# Reviewing a nanobody against a Pseudonocardia DUF2267 protein

The target is a DUF2267 domain-containing protein from Pseudonocardia sp., possibly just one domain of it.

Target sequence: MDYQDFLKTVQQVAGNPGGHQIEHVACFTLQTLARRISKGETEDLAPRLPEELRSCIEYAGPPEKFDLDDFLQRLQEHLGVDRRVAEKVAKGTFAALWRAGTKEYTDMRAELPEDFQPLLDEAIGVTS

Starting nanobody (VHH, 112 residues): EVQLVESGGGLVQAGGSLRLSCVASGITLKGRWMAWYRQPPGNERDWVATIHGRLRFYADSVKGRFTVSRDNAKNTLYLQMNSLEPEDTATYYCWDFNGQIWGQGTLVTVSS

Predicted structure:
């Protein structure tokens, strides 16, 4: 998936997230995801991303264990947005990931806690 | 121990320029997700700019006036601020996303 198509997918779902550049919100969401999933999964996802965004999913530290509330709280704090906007940003980025690689998305979601699964399902639904 | 130390703040007249520095110790800045934030007096902390690899992002209010950069040899993050306005008055912080560590901040005051 090329860079413009990836960002267009994110923007179509996320809208105008607090005046931030859509690339910034996508990149921050990917970085936060990289902290939660295994290094094996980030390495499998990276080639599916546009080249310009591959560094966004790189994380060298130990995997962190956090739930969806913490994931969204990190987005809220960094972007200065409320919970609903943070959910749209996350959903938009996941929708773009689904379009970039359905197998890699499926493998990624298997590593996430159960509370992520409804949002991940919604992301697939919006790309239909 | 990871430390981020900002410097370069001060009093400047509107239209002027300043360059802020953030020197890191205990980590290597190359390839890390680093950001500048600012907190205007009596207000919440606002995002200013982000640098990650070759990617640079800017808040709309500073785009075209501010430039974020990194000197890997000096392990230093920079914020070049041009065409300063009184609304840019704030304490400026650098932030390391990976370690979730803030610097102590450096005060920038822009007078009319």
């Amino acid at each position: 998936m090329d860079y413009q198509d990836f960002l267009k997918t994110v923007q179509q779902v996320a809208g105008n997230p607090g005046g931030h550049q859509i690339e910034h919100v996508a990149c921050f969401t990917l970085q936060t995801l990289a902290r939660r999933i295994s290094k094996g999964e980030t390495e499998d996802l990276a080639p599916r991303l546009p080249e310009e965004l591959r560094s966004c999913i790189e994380y060298a530290g130990p995997p962190e264990k956090f739930d969806l509330d913490d994931f969204l709280q990190r987005l809220q704090e960094h972007l200065g947005v409320d919970r609903r906007v943070a959910e749209k940003v996350a959903k938009g980025t996941f929708a773009a990931l689904w379009r970039a690689g359905t197998k890699e998305y499926t493998d990624m979601r298997a590593e996430l806690p159960e509370d992520f699964q409804p949002l991940l399902d919604e992301a697939i639904g919006v790309t239909s | 121990e990871v430390q981020l130390v900002e410097s370069g703040g001060g009093l400047v007249q509107a239209g002027g320029s300043l360059r802020l520095s953030c020197v890191a110790s205990g980590i290597t800045l190359k390839g890390r997700w680093m950001a500048w934030y600012r907190q205007p007096p009596g207000n919440e902390r606002d995002w200013v700019a982000t640098i990650h690899g070759r990617l640079r992002f800017y808040a709309d209010s500073v785009k075209g006036r501010f430039t974020v950069s990194r000197d890997n040899a000096k392990n230093t993050l920079y914020l070049q601020m041009n065409s300063l306005e009184p609304e840019d008055t704030a304490t400026y912080y650098c932030w390391d996303f990976n370690g979730q560590i803030w610097g102590q901040g450096t005060l920038v005051t822009v007078s009319s």

The site on the target is mostly helical, taking in E23, H24, C27, F28, Q31, T32, R35, E52, S55, C56, R74, E77 and H78, with H20, Q21, Y59 and E64 in loops. Numbering runs sequentially along each chain and follows no antibody scheme.

All structures and changes in binding described here are predictions, and none comes from a measurement. Each mutant is one replacement in the baseline, the best binder so far. The first baseline is the starting nanobody, which the model cannot place on the target with confidence.

## F to L at position 97

Replacing F with L at position 97, in CDR3, makes the nanobody less likely to bind, by the model. An aromatic ring gives way to a smaller, branched side chain. Neither version has a reliable pose, so contacts cannot explain the drop, and F97 stays.

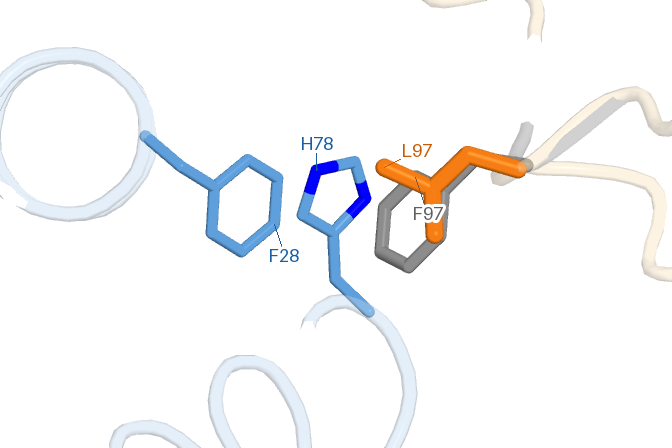
F to L at position 97 near target F28 and H78, with the old binder overlaid on the mutant's pose; in the close-ups the old side chain is gray, the new one orange and the target's residues blue. Here and below, any dashes link polar atoms that lie close in one sampled model; the text counts only contacts that most of the models share.

## F to Y at position 57

With Y for F at position 57, in CDR2, the model again finds binding less likely. The added hydroxyl offers a hydrogen-bonding group, but the placement remains uncertain and gives no structural explanation. The baseline is unchanged.

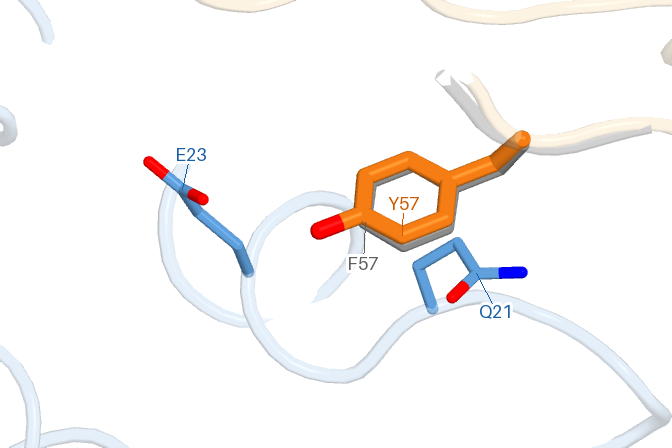
F to Y at position 57 near target Q21 and E23, with the old binder overlaid on the mutant's pose.

## F to Y at position 97

The mutant with Y for F at position 97 is far more likely to bind, by the model. A well-defined pose appears, in which the ring lies against target F28, Q31, T32, R35 and R74, and the residue hydrogen-bonds to T32 and R74. Since F and Y differ only by a hydroxyl, that group probably fixes the ring in a patch that is partly hydrophobic and partly polar. This mutant becomes the baseline.

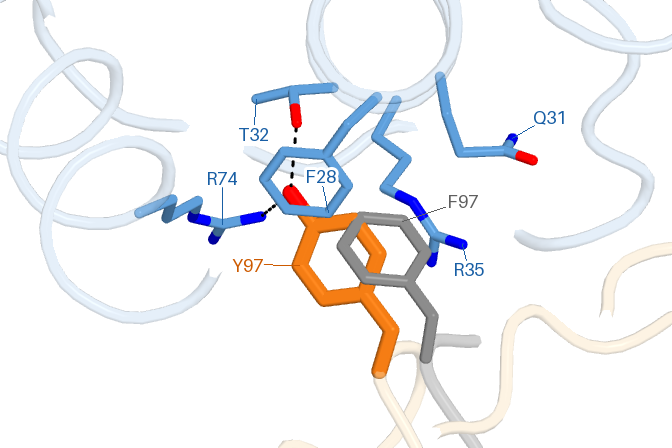
F to Y at position 97, with target F28, Q31, T32, R35 and R74.

## H to I at position 52

Changing H to I at position 52, in CDR2, leaves the binder much less likely to bind in the model. The histidine hydrogen-bonds to target Q31 and to the backbone of target S55. An isoleucine side chain can do neither, which may be why the pose becomes unreliable. H52 is kept.

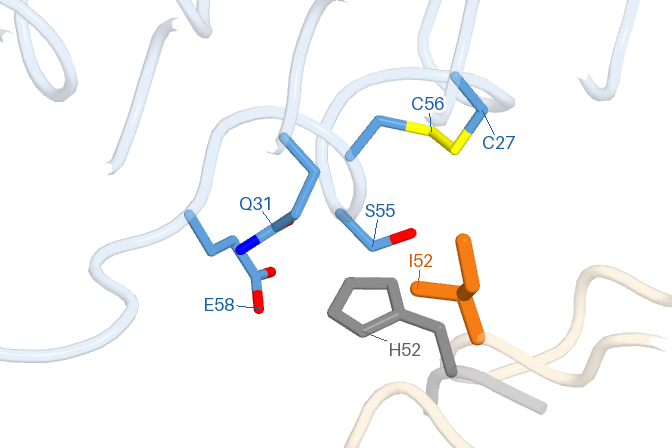
H to I at position 52, with target C27, Q31, S55, C56 and E58.

## R to N at position 32

By the model, R to N at position 32, in CDR1, makes binding more likely. Neither residue touches the target consistently, but new hydrogen bonds form elsewhere, from the backbone of binder Y58 to target Q21 and from binder Q100 to target E64. The effect seems indirect, perhaps through loop shape or the removal of a positive charge. N32 joins Y97 in the baseline.

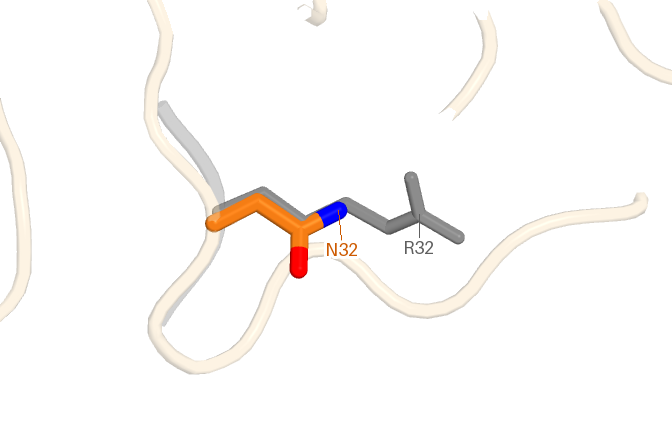
R to N at position 32, with no target residue close enough to be drawn.

## Y to H at position 97

Putting H in place of Y at position 97 makes predicted binding far less likely. The tyrosine rests on target F28, Q31, R35 and R74 and hydrogen-bonds to T32 and R74, whereas the histidine mutant has no dependable pose. Histidine is also aromatic and polar, but it is probably too short to span the same partners. Y97 stays.

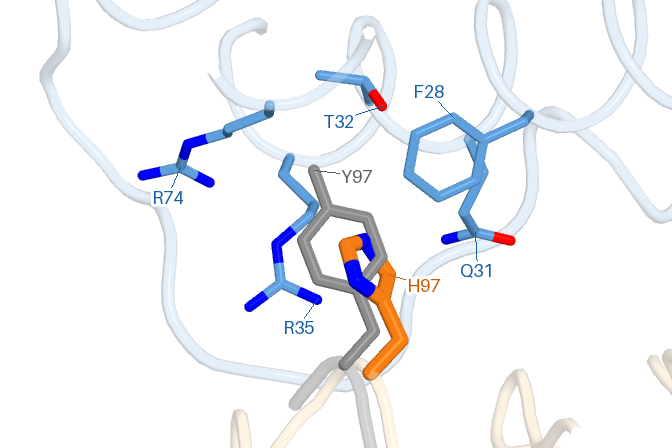
Y to H at position 97, with target F28, Q31, T32, R35 and R74.

## Y to E at position 97

A mutant carrying E instead of Y at position 97 is much less likely to bind, according to the model. A carboxylate could in principle pair with target R35 or R74, yet no clear pose emerges. Charge apparently cannot stand in for the ring against target F28, and the baseline holds.

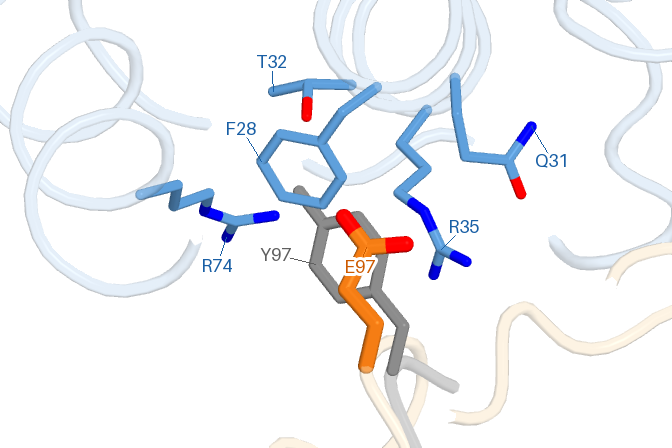
Y to E at position 97, overlaid on the baseline's pose, with target F28, Q31, T32, R35 and R74.

## F to S at position 57

The model rates F to S at position 57 as far less likely to bind. In the baseline, the phenylalanine covers target E23, H24 and C27, along one helix. Serine offers little surface to take its place, a plausible reason why the model can no longer settle on a pose. F57 is retained.

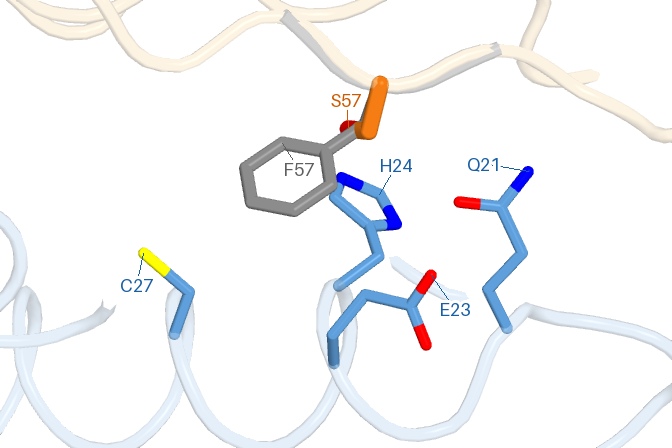
F to S at position 57, overlaid on the baseline's pose, with target Q21, E23, H24 and C27.

## L to Y at position 55

With L changed to Y at position 55, in CDR2, the binder is far less likely to bind, by the model. The leucine only grazes target C27, E52, S55 and C56. The tyrosine sits firmly against target E23, E52, S55 and C56 and hydrogen-bonds to the E52 backbone.

Elsewhere, binder Y97 gains packing on target T32 but loses its hydrogen bond to R74, and the bond from the binder's Y58 backbone to target Q21 disappears. The larger ring may nudge the whole binder out of position, so that richer local contact comes at a net cost. L55 stays.

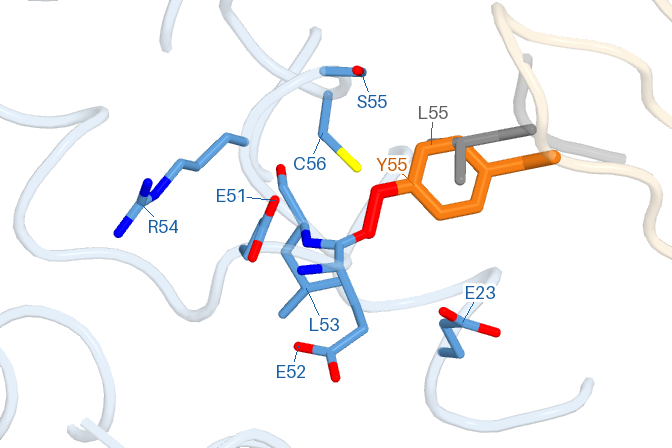
L to Y at position 55, with target residues including E23, E52, S55 and C56.

## N to R at position 98

Binding becomes less likely in the model when N is replaced by R at position 98, in CDR3. The asparagine hydrogen-bonds to target R35, while the arginine merely brushes it, and binder Q100 loses its bond to target E64. Placing one positive charge beside another probably unsettles this end of the loop. The baseline keeps N98.

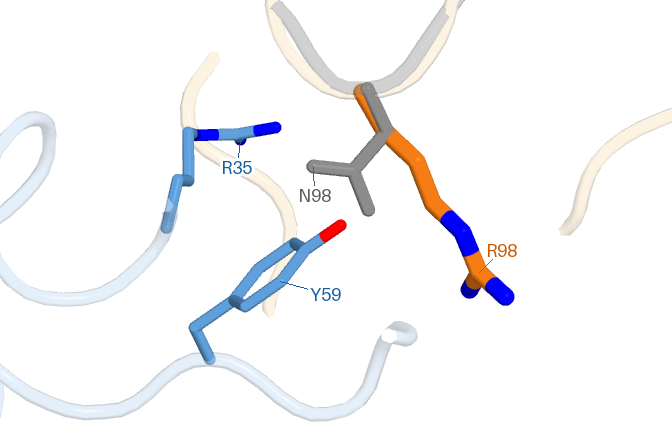
N to R at position 98, with target R35 and Y59.

## F to G at position 57

F to G at position 57 gives a mutant that the model considers much less likely to bind. Glycine removes the side chain lying on target E23, H24 and C27 and adds backbone flexibility, and the pose becomes uncertain. Serine fares similarly, so the missing ring is the simpler explanation. The replacement is dropped.

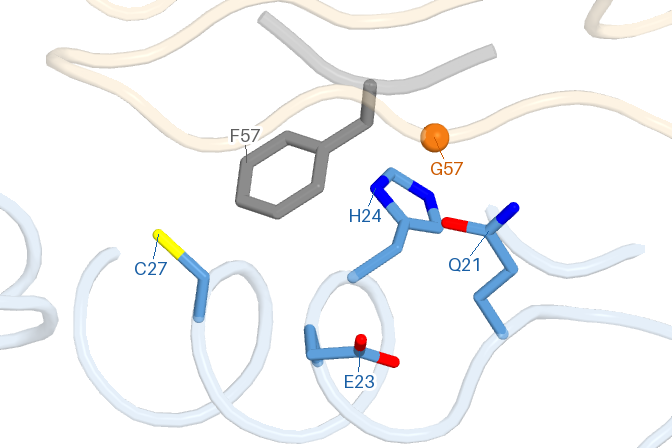
F to G at position 57, with target Q21, E23, H24 and C27.

## F to W at position 57

Exchanging F for W at position 57 makes the binder more likely to bind, by the model. The indole keeps the packing on target E23, H24 and C27, extends it to Q21 and adds a hydrogen bond to E23. A broader ring with its own hydrogen-bond donor appears to outweigh the accompanying loss of the bond between the binder's Y58 backbone and target Q21. The baseline now carries N32, W57 and Y97.

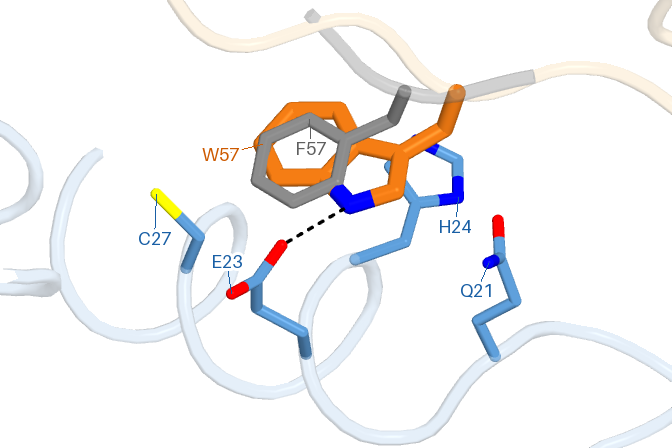
F to W at position 57, with target Q21, E23, H24 and C27.

## L to E at position 55

For L to E at position 55, the prediction is that binding is far less likely. The leucine makes only light contact with target E23, C27, E52, S55 and C56, yet the mutant has no trustworthy pose. Repulsion from the target's glutamates may contribute. Since neutral tyrosine also does poorly, the position may more generally favor a modest, nonpolar side chain, and L55 remains.

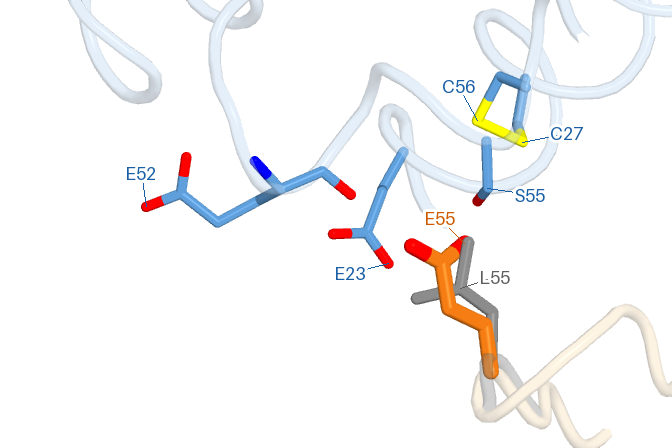
L to E at position 55, overlaid on the baseline's pose, with target E23, C27, E52, S55 and C56.

## Y to D at position 97

The model makes the mutant with D for Y at position 97 much less likely to bind. Aspartate forms a salt bridge with target R35 and a hydrogen bond to it through the backbone. It gives up the tyrosine's packing on target F28, R35 and R74 and its hydrogen bonds to T32 and R74, and binder Q100 lets go of target E64. The ion pair seems a poor trade for that network, so Y97 is kept.

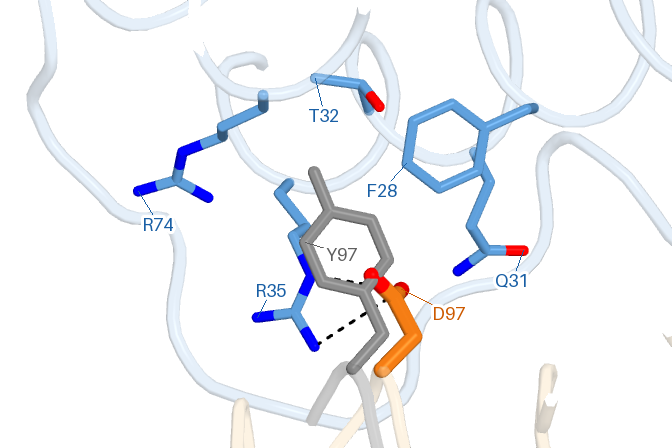
Y to D at position 97, with target F28, Q31, T32, R35 and R74.

## Y to E at position 97, with W57 present

In the baseline that includes W57, Y to E at position 97 is again far less likely to bind, by the model. The tyrosine's contacts with target F28, T32, R35 and R74 give way to an uncertain pose. The tryptophan in CDR2 evidently cannot make up for the loss in CDR3, and the baseline stands.

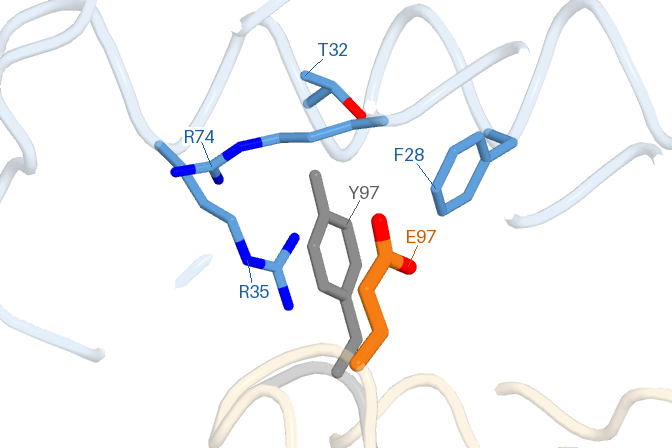
Y to E at position 97, overlaid on the baseline's pose, with target F28, T32, R35 and R74.

## W to N at position 57

Predicted binding is much less likely after W to N at position 57. Asparagine could still donate a hydrogen bond to target E23, but it lacks the flat face that covers Q21, E23, H24 and C27, and the model cannot place the mutant reliably. A donor alone seems insufficient, so W57 stays.

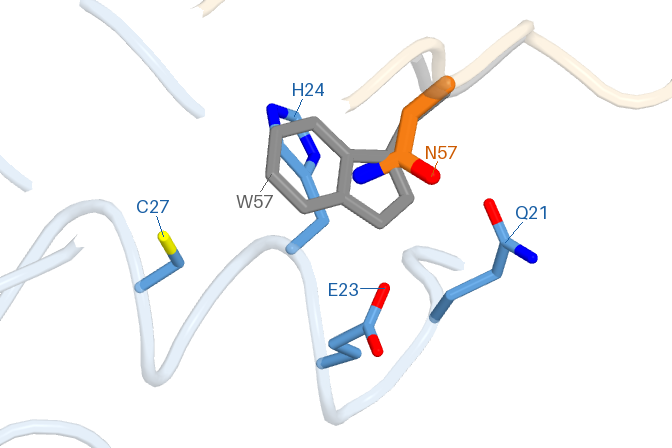
W to N at position 57, overlaid on the baseline's pose, with target Q21, E23, H24 and C27.

## W to L at position 57

Substituting L for W at position 57 leaves the binder far less likely to bind in the model. Of the tryptophan's contacts, leucine keeps only the packing on target C27, and the rest of the interface rearranges. Binder Y37 and W47 gain hydrogen bonds to target H24, and W47 packs against target Q21. Meanwhile binder W33 loses its packing on target C27 and its hydrogen bond to H78, and Y37 loses its bond to the H78 backbone. A large ring at position 57 may help hold the binder in register, which hydrophobicity alone does not. W57 is retained.

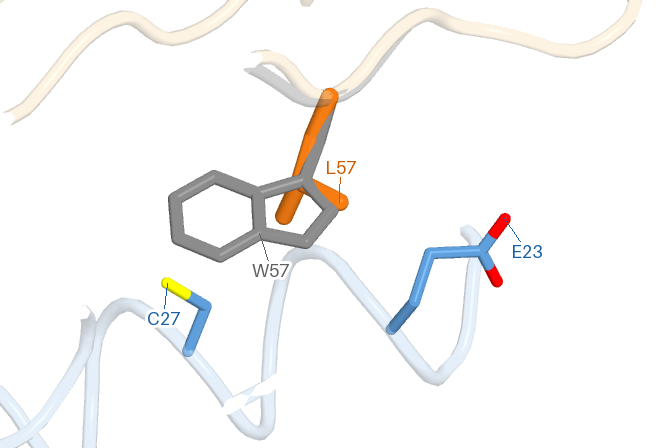
W to L at position 57 near target E23 and C27, with the old binder overlaid on the mutant's pose.

## Y to Q at position 97

By the model, Y to Q at position 97 makes binding much less likely. The tyrosine's packing and its bonds to target T32 and R74 are replaced by only a backbone hydrogen bond to R35. Binder H52 gains a hydrogen bond to target S55 and packing on C56, and binder N98 now bonds to R35 through its backbone. Binder W33, however, loses both its packing and its hydrogen bond with target H78. A flexible amide apparently cannot hold the interface as the ring does, and the baseline is unchanged.

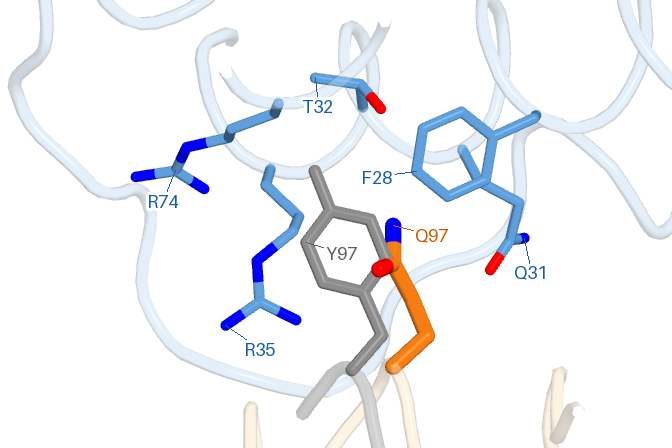
Y to Q at position 97, with target F28, Q31, T32, R35 and R74.

## R to N at 32, F to W at 57 and F to Y at 97 together

The best design overall carries these three replacements. By the model it is far more likely to bind than the starting nanobody, and its interface is predicted with confidence.

Final sequence: EVQLVESGGGLVQAGGSLRLSCVASGITLKGNWMAWYRQPPGNERDWVATIHGRLRWYADSVKGRFTVSRDNAKNTLYLQMNSLEPEDTATYYCWDYNGQIWGQGTLVTVSS

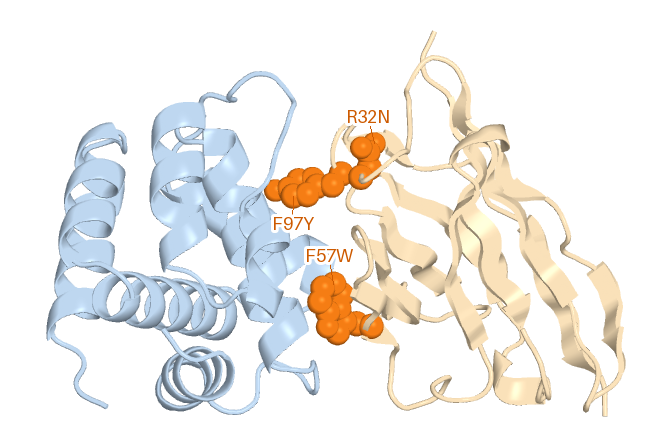
The whole final complex, with the target in pale blue, the binder in pale orange and the side chains that differ from the start as orange spheres.

## What this target wants from a binder

The predictions favor large aromatic side chains that can also hydrogen-bond, at two anchor positions. At binder position 97 that means tyrosine, with its ring against target F28, R35 and R74 and hydrogen bonds to T32 and R74. At position 57 it means tryptophan, covering target Q21, E23, H24 and C27 and bonding to E23. Phenylalanine serves less well there, and tyrosine, which did worse than phenylalanine, was tried only before a reliable pose existed.

Other binder aromatics fill out the modelled interface. W33 lies on target H24, C27, F28, Q31 and H78, and W95 on F28 and H78. In the framework, Y37 packs against target H78 and, like W33, hydrogen-bonds to it, while W47 rests on H20 and H24. Binder T50 adds a hydrogen bond to target H24, and Q100 one to E64. None of these was replaced, so their importance is inferred from contacts alone.

Around the anchors, the predictions favor binder H52 for its bond to the target's S55 backbone, a neutral N98 facing target R35, and the lightly touching L55. They also prefer N to R at position 32, although it makes no steady contact.

They argue against smaller or nonaromatic residues at either anchor, including acids at 97 despite the nearby target arginines. They also disfavor isoleucine at 52, tyrosine or glutamate at 55, and arginine at 98. A new contact is best judged by what happens to the rest of the interface, since several mutants gain one and are still predicted to be far less likely to bind.